Scientist: The target is Antitoxin, a bacterial protein.
Target sequence: MTTWRRKSKGDARALIGELKDNLYYLDMVAEDGVPLATVVSKLSIDEYKRLRNAGYAFDALKRQKIADYESLKGTDLSSWAGKSTEELIDSIFDKLNMLKIKFPHVAESDKYRWNVRVENIRKRIWLLLKHVGA
Starting binder, a nanobody numbered straight along its chain: QVQLVESGGGLVQAGGSLRLSCAASGFTDSPFYMAWYRQAPGKEREWVAAISTLIGITKYADSVKGRFTISRDNAKNTVYLQMNSLKPEDTAVYYCYVRSFSSYWGQGTQVTVSA

Predicted complex (target, then binder):
Amino acid sequence: MTTWRRKSKGDARALIGELKDNLYYLDMVAEDGVPLATVVSKLSIDEYKRLRNAGYAFDALKRQKIADYESLKGTDLSSWAGKSTEELIDSIFDKLNMLKIKFPHVAESDKYRWNVRVENIRKRIWLLLKHVGA
Amino acid sequence: QVQLVESGGGLVQAGGSLRLSCAASGFTDSPFYMAWYRQAPGKEREWVAAISTLIGITKYADSVKGRFTISRDNAKNTVYLQMNSLKPEDTAVYYCYVRSFSSYWGQGTQVTVSA
Repeated sequence: MTTWRRKSKGDARALIGELKDNLYYLDMVAEDGVPLATVVSKLSIDEYKRLRNAGYAFDALKRQKIADYESLKGTDLSSWAGKSTEELIDSIFDKLNMLKIKFPHVAESDKYRWNVRVENIRKRIWLLLKHVGA
Repeated sequence: QVQLVESGGGLVQAGGSLRLSCAASGFTDSPFYMAWYRQAPGKEREWVAAISTLIGITKYADSVKGRFTISRDNAKNTVYLQMNSLKPEDTAVYYCYVRSFSSYWGQGTQVTVSA
């Protein structure tokens, strides 16, 4: 048994866990009426950054490109068909990082359209989890 | 096309039970989030209970916690709301809400709880 196989599986679970934890908090904001201010500090990019810095191959989660799902047609996500797993992961965590950095400095301003930003992250996490079968 | 059909509403005495069903059809992908909302006359629609299918959790509004149970039958593509210990303040039209990359609402089913 190789330590590589065991470590790679644990790293994938850690990343998926971080995505699901973030989705939990974003669902609270989007659906349950919880203010973003109360959860923004709980959003995490730490596992992603650790794996990115370690040179983790994110396409190992799913090597196939994102499918042209019928449910994407007519949505702002339709352009993701044909893109890689890594590209989607990077997009999710870039948006999470920007949300975490900007929110404390500009507070809950409607001009930053925080509800739209939250929704964009949620949709991309949903697409990723669907794509990788998690 | 996507259709959501609620059933199981009706008139029941306080302390009684009802089981609501929402049959979903026309989906090409499994939904990510399924929920029940309710709207009493003259009030805003309020969230009641949800399943986040991707996270694998259920959540409840404080007003129904311990009395209502949301569940799902993947084989039948159906979501349920078991409502126990019903109170007159539970009287409302109950709406099924399903989220894929788009949002879908059912037409609603009336629940009336008499004192």
Nothing here was measured in a laboratory; the structures and the effects on binding are all computed predictions. The first swap is in the third CDR loop: aspartate in place of Tyr97. How does it fare?

Colleague: It is predicted to bind far more weakly than the starting design, which remains the best design so far. Tyr97 of the binder rests against the target's Glu31 and hydrogen-bonds to it. With aspartate, the model finds no placement it can trust, so there are no new contacts to read. A likely reason is charge: aspartate puts a negative group where the target already has one.

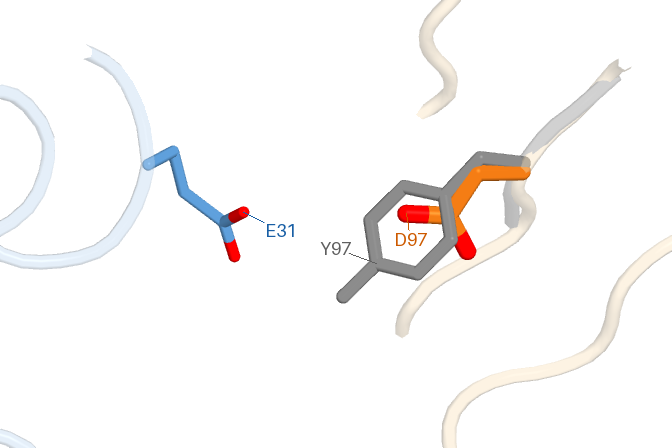
Aspartate in place of Tyr97, laid onto the earlier design's pose, with the old side chain in gray, the new one in orange and the target's Glu31 in blue. Here and below, any dashes link polar atoms that lie close in one sampled model; the discussion ignores those that don't recur across predictions.

Scientist: Next, two swaps together in the first CDR loop, again on the starting design: glycine in place of Ser30 and isoleucine in place of Phe32. What does the pair do?

Colleague: The prediction is a large loss, and the starting design is kept. Phe32 lies against the target's Trp126, while Ser30 has no lasting contact with the target. The candidate has no reliable modelled placement. Isoleucine is greasy but not aromatic, which may suit Trp126 less well. Still, the swaps came together, so neither can be blamed alone.

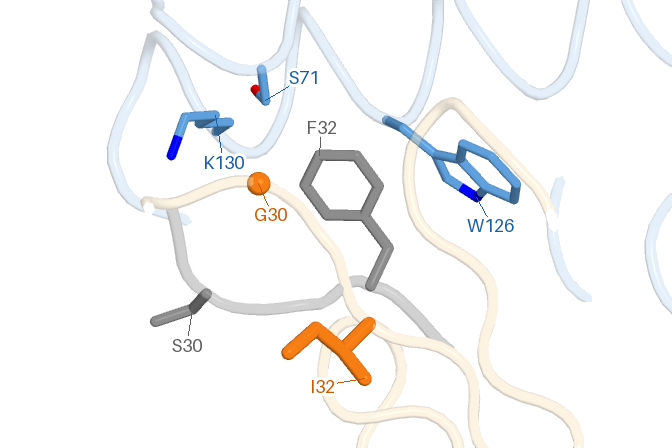
Isoleucine in place of Phe32 and glycine in place of Ser30, with the target's Ser71, Trp126 and Lys130.

Scientist: Back to the third CDR loop, with arginine in place of Ser102. Does a longer, charged side chain change anything?

Colleague: Predicted binding is about the same, so the starting design stays in place. Ser102 only grazes the target's Thr75. The arginine side chain reaches the backbone of the target's Lys73 and forms a hydrogen bond there. One such bond, perhaps partly offset by the positive charge on Lys73, seems too little to shift the balance.

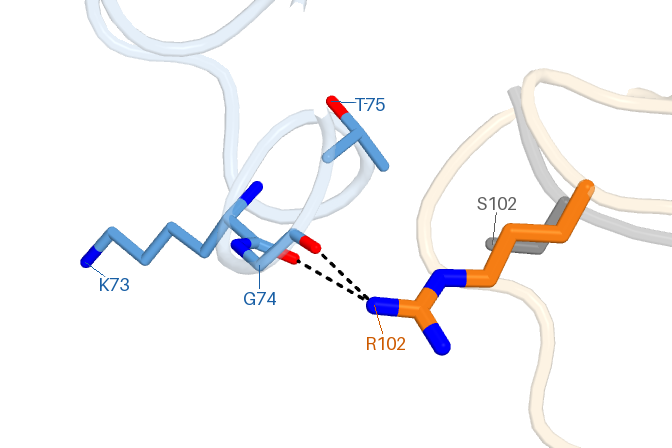
Arginine in place of Ser102, with the target's Lys73, Gly74 and Thr75.

Scientist: Now Phe32 by itself: glutamine in its place, still on the starting design.

Colleague: That candidate is expected to bind much more weakly, and it is not carried forward. The swap removes the aromatic ring that sits on the target's Trp126, and the model offers no dependable pose in return. Glutamine is polar and has no ring, so it is probably a poor partner for tryptophan. Here the loss belongs to position 32 alone.

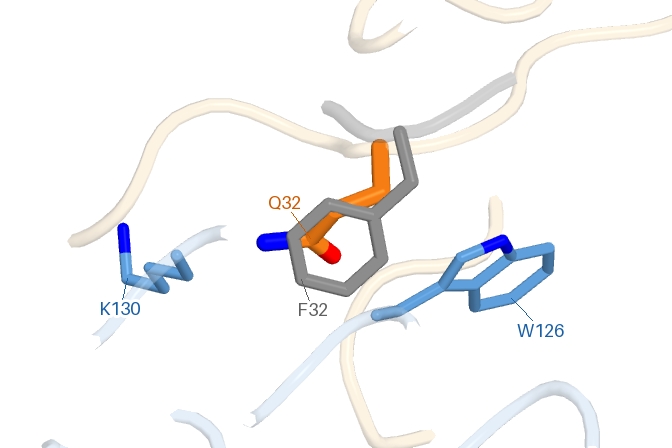
Glutamine in place of Phe32, with the target's Trp126 and Lys130.

Scientist: What about the residue just before it, with leucine in place of Pro31?

Colleague: A large predicted gain, and this candidate becomes the best design so far. Oddly, residue 31 has no lasting contact with the target either before or after. The new contacts are made by other binder residues: Ser30 hydrogen-bonds to the target's Lys130, and Ser52, in the second CDR loop, to its Asp27. Proline stiffens a backbone, so losing it may let the loop settle better, but the contacts cannot prove that.

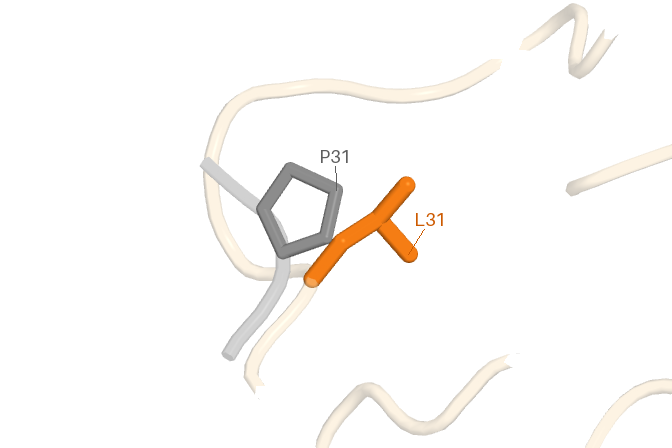
Leucine in place of Pro31, with no target residue close enough to be drawn.

Scientist: With Leu31 carried forward, two swaps in the third CDR loop: glycine in place of Arg99 and leucine in place of Phe101.

Colleague: Predicted binding falls sharply, and the Leu31 design is retained. Arg99 forms salt bridges with the target's Glu31 and Glu119 and lies on Trp126. Phe101 covers a largely greasy patch made by Ser71, Leu72, Leu77, Trp126 and Leu127. No convincing pose remains after the swaps. Glycine certainly gives up the charge, but the two effects can't be separated here.

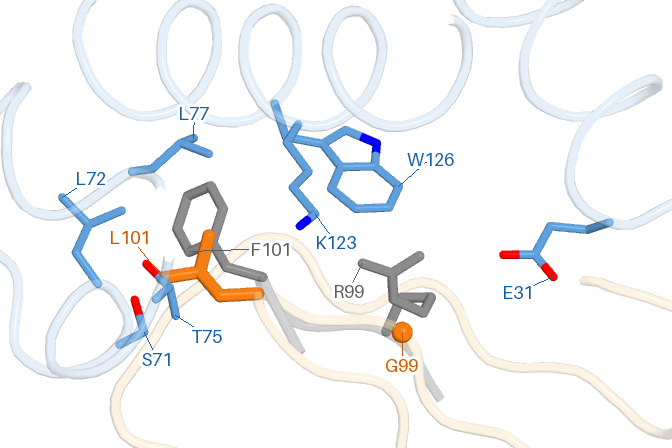
Leucine in place of Phe101 and glycine in place of Arg99, laid onto the earlier design's pose, with the target's Glu31, Ser71, Leu72, Thr75, Leu77, Lys123 and Trp126.

Scientist: Does arginine in place of Ser102 behave differently now that Leu31 is present?

Colleague: No real change is predicted, so the best design so far is still the one with Leu31 alone. The arginine side chain now hydrogen-bonds to the backbone of the target's Lys73 and Gly74 and lies against Thr75, where serine made only a glancing contact. That is more contact than before, yet it brings no predicted benefit. This edge of the interface may simply count for little.

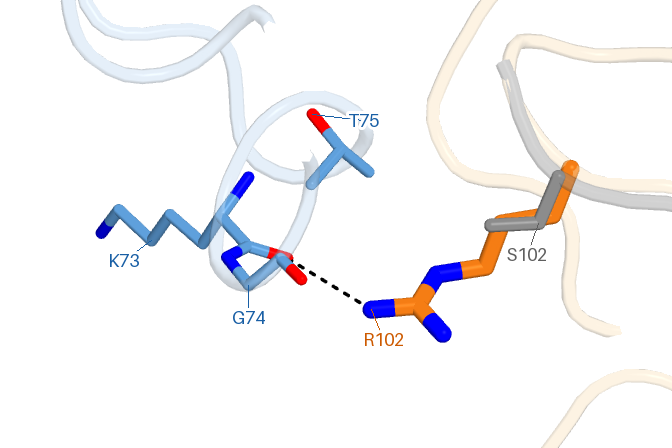
Arginine in place of Ser102 in the Leu31 design, with the target's Lys73, Gly74 and Thr75.

Scientist: In the second CDR loop, leucine in place of Ser52?

Colleague: Much weaker binding is predicted, and the swap is dropped. Ser52 hydrogen-bonds to the target's Asp27; leucine merely leans on it. Other contacts go too: Ser30 to Lys130, Tyr33 against Asp27, and Tyr37 to Glu31. A greasy side chain can't give a charged aspartate the hydrogen bond it had, which probably accounts for part of the loss.

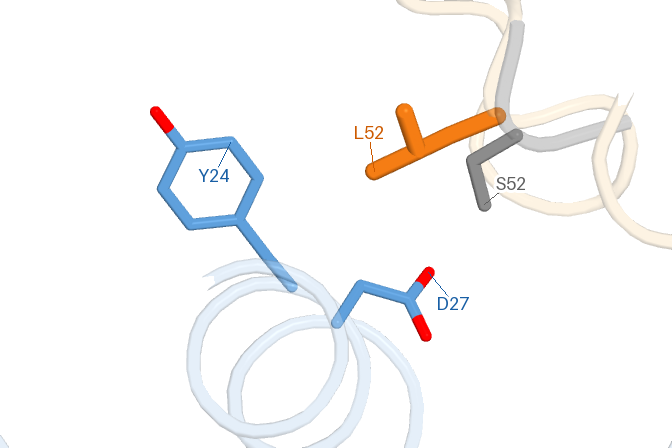
Leucine in place of Ser52, with the target's Tyr24 and Asp27.

Scientist: Phe101 on its own this time, with serine in its place.

Colleague: A severe predicted loss, leaving the best design so far as it was. Phe101 is the broad contact over the target's Ser71, Leu72, Leu77, Trp126 and Leu127, and with serine the model can't place the binder with confidence. Serine is small and polar, so it likely leaves that greasy patch uncovered. This swap ties a loss to position 101 itself.

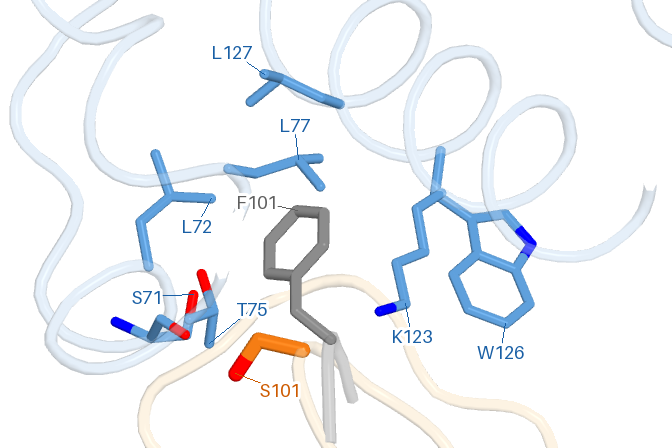
Serine in place of Phe101, laid onto the earlier design's pose, with the target's Ser71, Leu72, Thr75, Leu77, Lys123, Trp126 and Leu127.

Scientist: And glutamine in place of Tyr33, in the first CDR loop?

Colleague: This one is also predicted to bind far more weakly, so Tyr33 stays. It rests on the target's Asp27 and Glu31 and hydrogen-bonds to Asp32. The glutamine version has no pose worth reading. Glutamine can still form hydrogen bonds, so the missing aromatic bulk is the likelier problem.

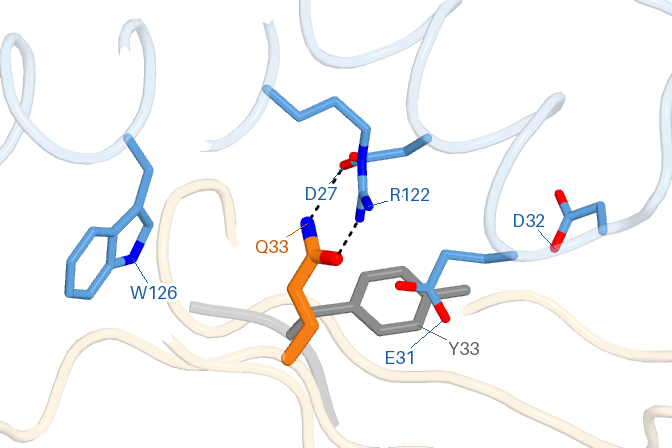
Glutamine in place of Tyr33, with the target's Asp27, Glu31, Asp32, Arg122 and Trp126.

Scientist: Two swaps in different loops: valine in place of Ile55 and glutamate in place of Tyr97.

Colleague: Together they bring a large predicted loss, and neither is kept. Ile55 sits against the target's Leu23 and Tyr24, while Tyr97 contacts and hydrogen-bonds to Glu31. No firm pose survives. Glutamate would set a negative charge near Glu31, much as aspartate did, so it is the natural suspect. Valine's share is unknown.

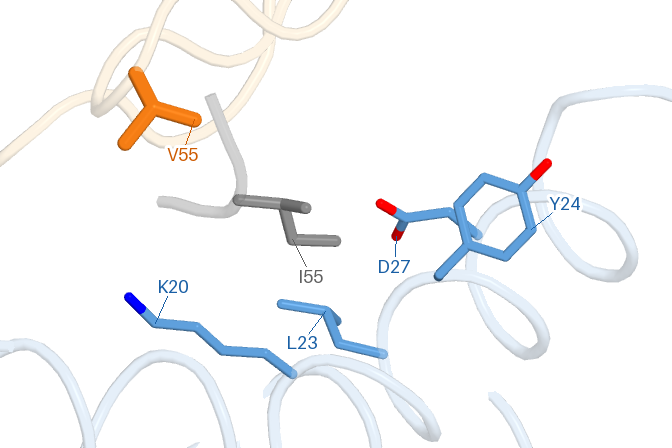
Valine in place of Ile55, laid onto the earlier design's pose, with the target's Lys20, Leu23, Tyr24 and Asp27.

Scientist: Nearby in the second CDR loop, phenylalanine in place of Ile57?

Colleague: It is predicted to bind more weakly, a plain loss rather than a collapse, and the best design so far stands. Both side chains lie on the target's Tyr24, so the local contact survives. What disappears is the hydrogen bond from Ser30 to Lys130, in another loop. The larger ring may fit less comfortably, but the contacts don't really explain the result.

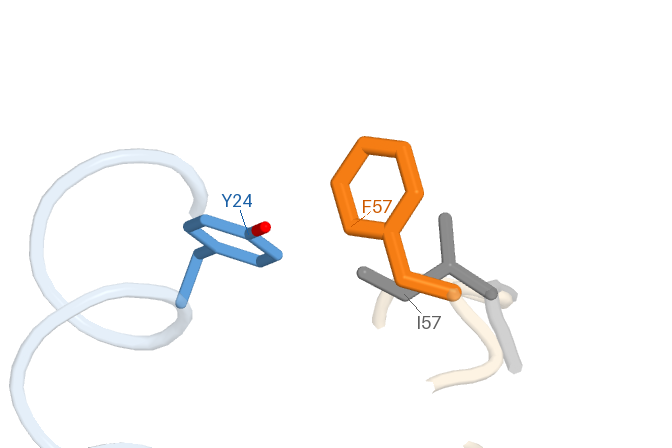
Phenylalanine in place of Ile57, with the target's Tyr24.

Scientist: Position 32 again, now with tyrosine in place of Phe32. The ring is kept and a hydroxyl added.

Colleague: Even so, a large loss is predicted, and Phe32 remains. In the Leu31 design, Phe32 touches the target's Trp126 and Lys130; tyrosine keeps only Trp126. The hydrogen bonds from Ser30 to Lys130 and from Tyr37 to Glu31 also vanish. The added polar group may be unwelcome here, though why so small a change costs so much is not clear.

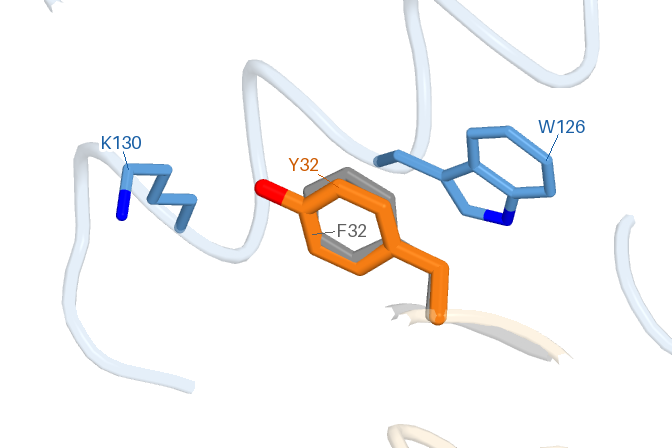
Tyrosine in place of Phe32, with the target's Trp126 and Lys130.

Scientist: Serine in place of Ile55, with nothing else altered?

Colleague: Predicted binding drops steeply, and isoleucine is kept. Its contacts with the target's Leu23 and Tyr24 have no replacement, since the model can't settle the candidate on the target. Serine is smaller and polar, a likely mismatch for that greasy spot. So position 55 matters in its own right, although this says nothing about valine.

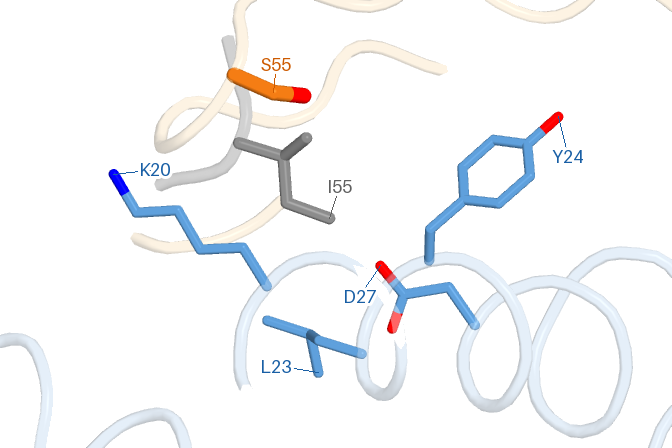
Serine in place of Ile55, with the target's Lys20, Leu23, Tyr24 and Asp27.

Scientist: Another pair: methionine in place of Phe32 and asparagine in place of Lys59, which lies at the edge of the second CDR loop.

Colleague: The pair is predicted to bind much more weakly and goes no further. Phe32 contributes its contacts with the target's Trp126 and Lys130; Lys59 lies on Tyr24 and forms a salt bridge with Asp32. No credible pose is left. Asparagine has no charge to keep that salt bridge, but with both swaps present the blame can't be divided.

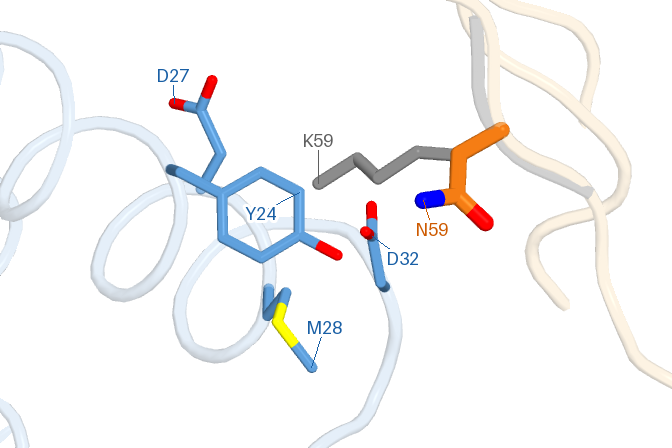
Asparagine in place of Lys59, laid onto the earlier design's pose, with the target's Tyr24, Asp27, Met28 and Asp32.

Scientist: Proline in place of Ser30, then?

Colleague: A heavy predicted loss, so Ser30 stays. It hydrogen-bonds to the target's Ser71 and Lys130, and the proline candidate has no placement to rely on. Proline's side chain can't form hydrogen bonds, which probably hurts here.

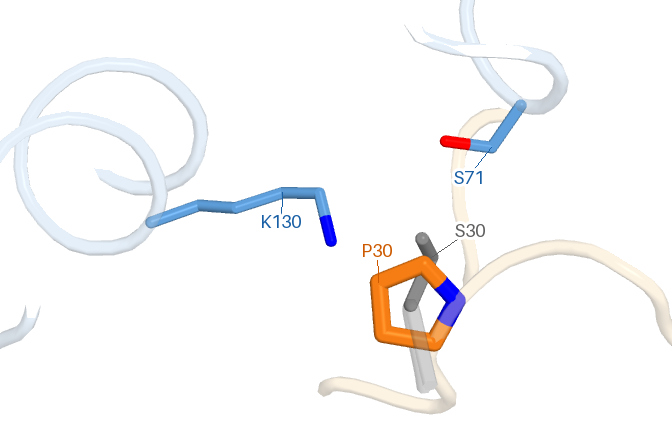
Proline in place of Ser30, laid onto the earlier design's pose, with the target's Ser71 and Lys130.

Scientist: Its neighbor next: serine in place of Asp29.

Colleague: Far weaker binding is predicted, and the aspartate is retained. Asp29 forms a salt bridge with the target's Lys130. Serine is uncharged and can't do that, which is the likely cause; the model gives no usable pose to show more.

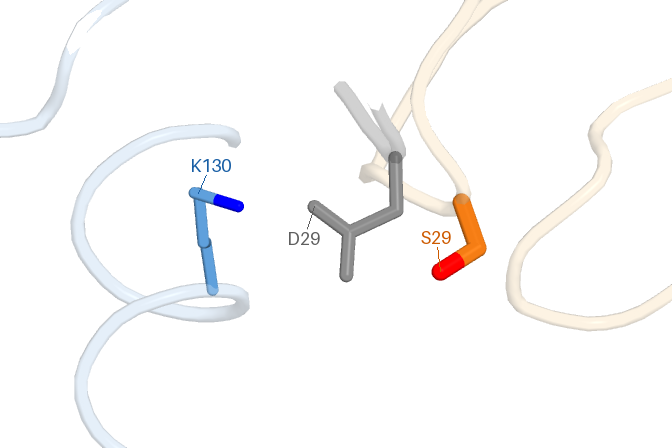
Serine in place of Asp29, laid onto the earlier design's pose, with the target's Lys130.

Scientist: Two swaps again: phenylalanine in place of Leu54, in the second CDR loop, and arginine in place of Ser102.

Colleague: This candidate is predicted to bind more tightly, a plain gain, and it takes over as the best design so far. Leu54 touches the target's Trp126 and Leu129. Phe54 keeps both, adds Lys130 and Ala134, and its backbone hydrogen-bonds to Lys20. Arg102 hydrogen-bonds to the backbone of Gly74 and lies on Thr75. Arginine made no difference by itself on this same background, so the larger ring at 54 is the likelier source, though it was not tried alone.

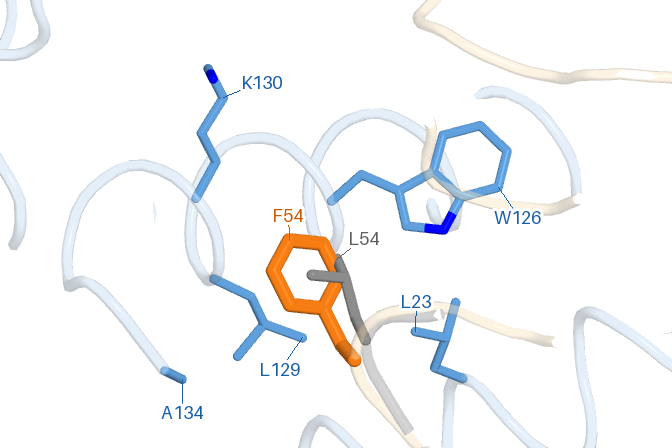
Phenylalanine in place of Leu54, with the target's Leu23, Trp126, Leu129, Lys130 and Ala134.

Scientist: So where does that leave the overall best?

Colleague: It is this design, with Leu31, Phe54 and Arg102, and it is predicted to bind far more tightly than the starting one.
Final design: QVQLVESGGGLVQAGGSLRLSCAASGFTDSLFYMAWYRQAPGKEREWVAAISTFIGITKYADSVKGRFTISRDNAKNTVYLQMNSLKPEDTAVYYCYVRSFRSYWGQGTQVTVSA

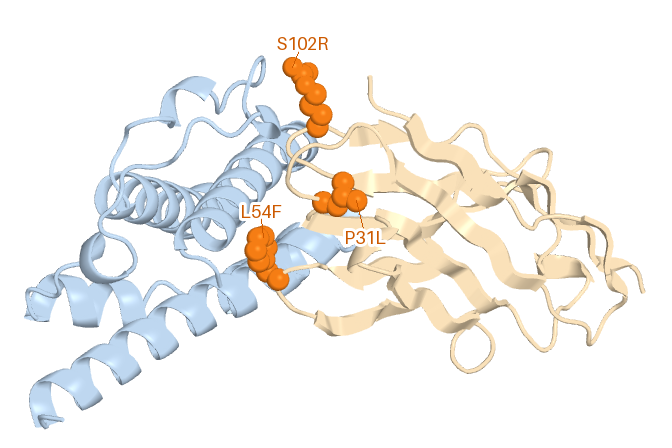
The whole final complex, with the target in pale blue, the binder in pale orange and the side chains that differ from the start as orange spheres.

Scientist: What does this target want from a binder, then?

Colleague: The predictions favor aromatic side chains over its greasy surfaces. Phe32 and Phe54 meet the area around Trp126, and Phe101 covers the patch around Leu72 and Leu77. Position 32 looks strict: glutamine and tyrosine each fail alone, and isoleucine and methionine fail in pairs. Ile55 should stay greasy to suit Leu23 and Tyr24, while Ile57 is better not enlarged to phenylalanine.

Scientist: And the charged parts?

Colleague: The target's Asp27, Glu31 and Asp32 favor tyrosines at 33 and 97 and a small hydrogen-bonding serine at 52. Acids at 97 are best avoided; aspartate fails alone, glutamate only in a pair. Arg99 and Lys59 suit the acidic residues they meet, but were only changed alongside other residues, so their individual weight is uncertain. Near Lys130, the predictions favor the negative charge of Asp29 and the hydrogen bonding of Ser30.

Scientist: Is anything left to adjust?

Colleague: Position 102 tolerates either serine or arginine, with little to gain. Position 31 is the reminder to look beyond direct contacts: leucine is strongly favored over proline there, without touching the target at all.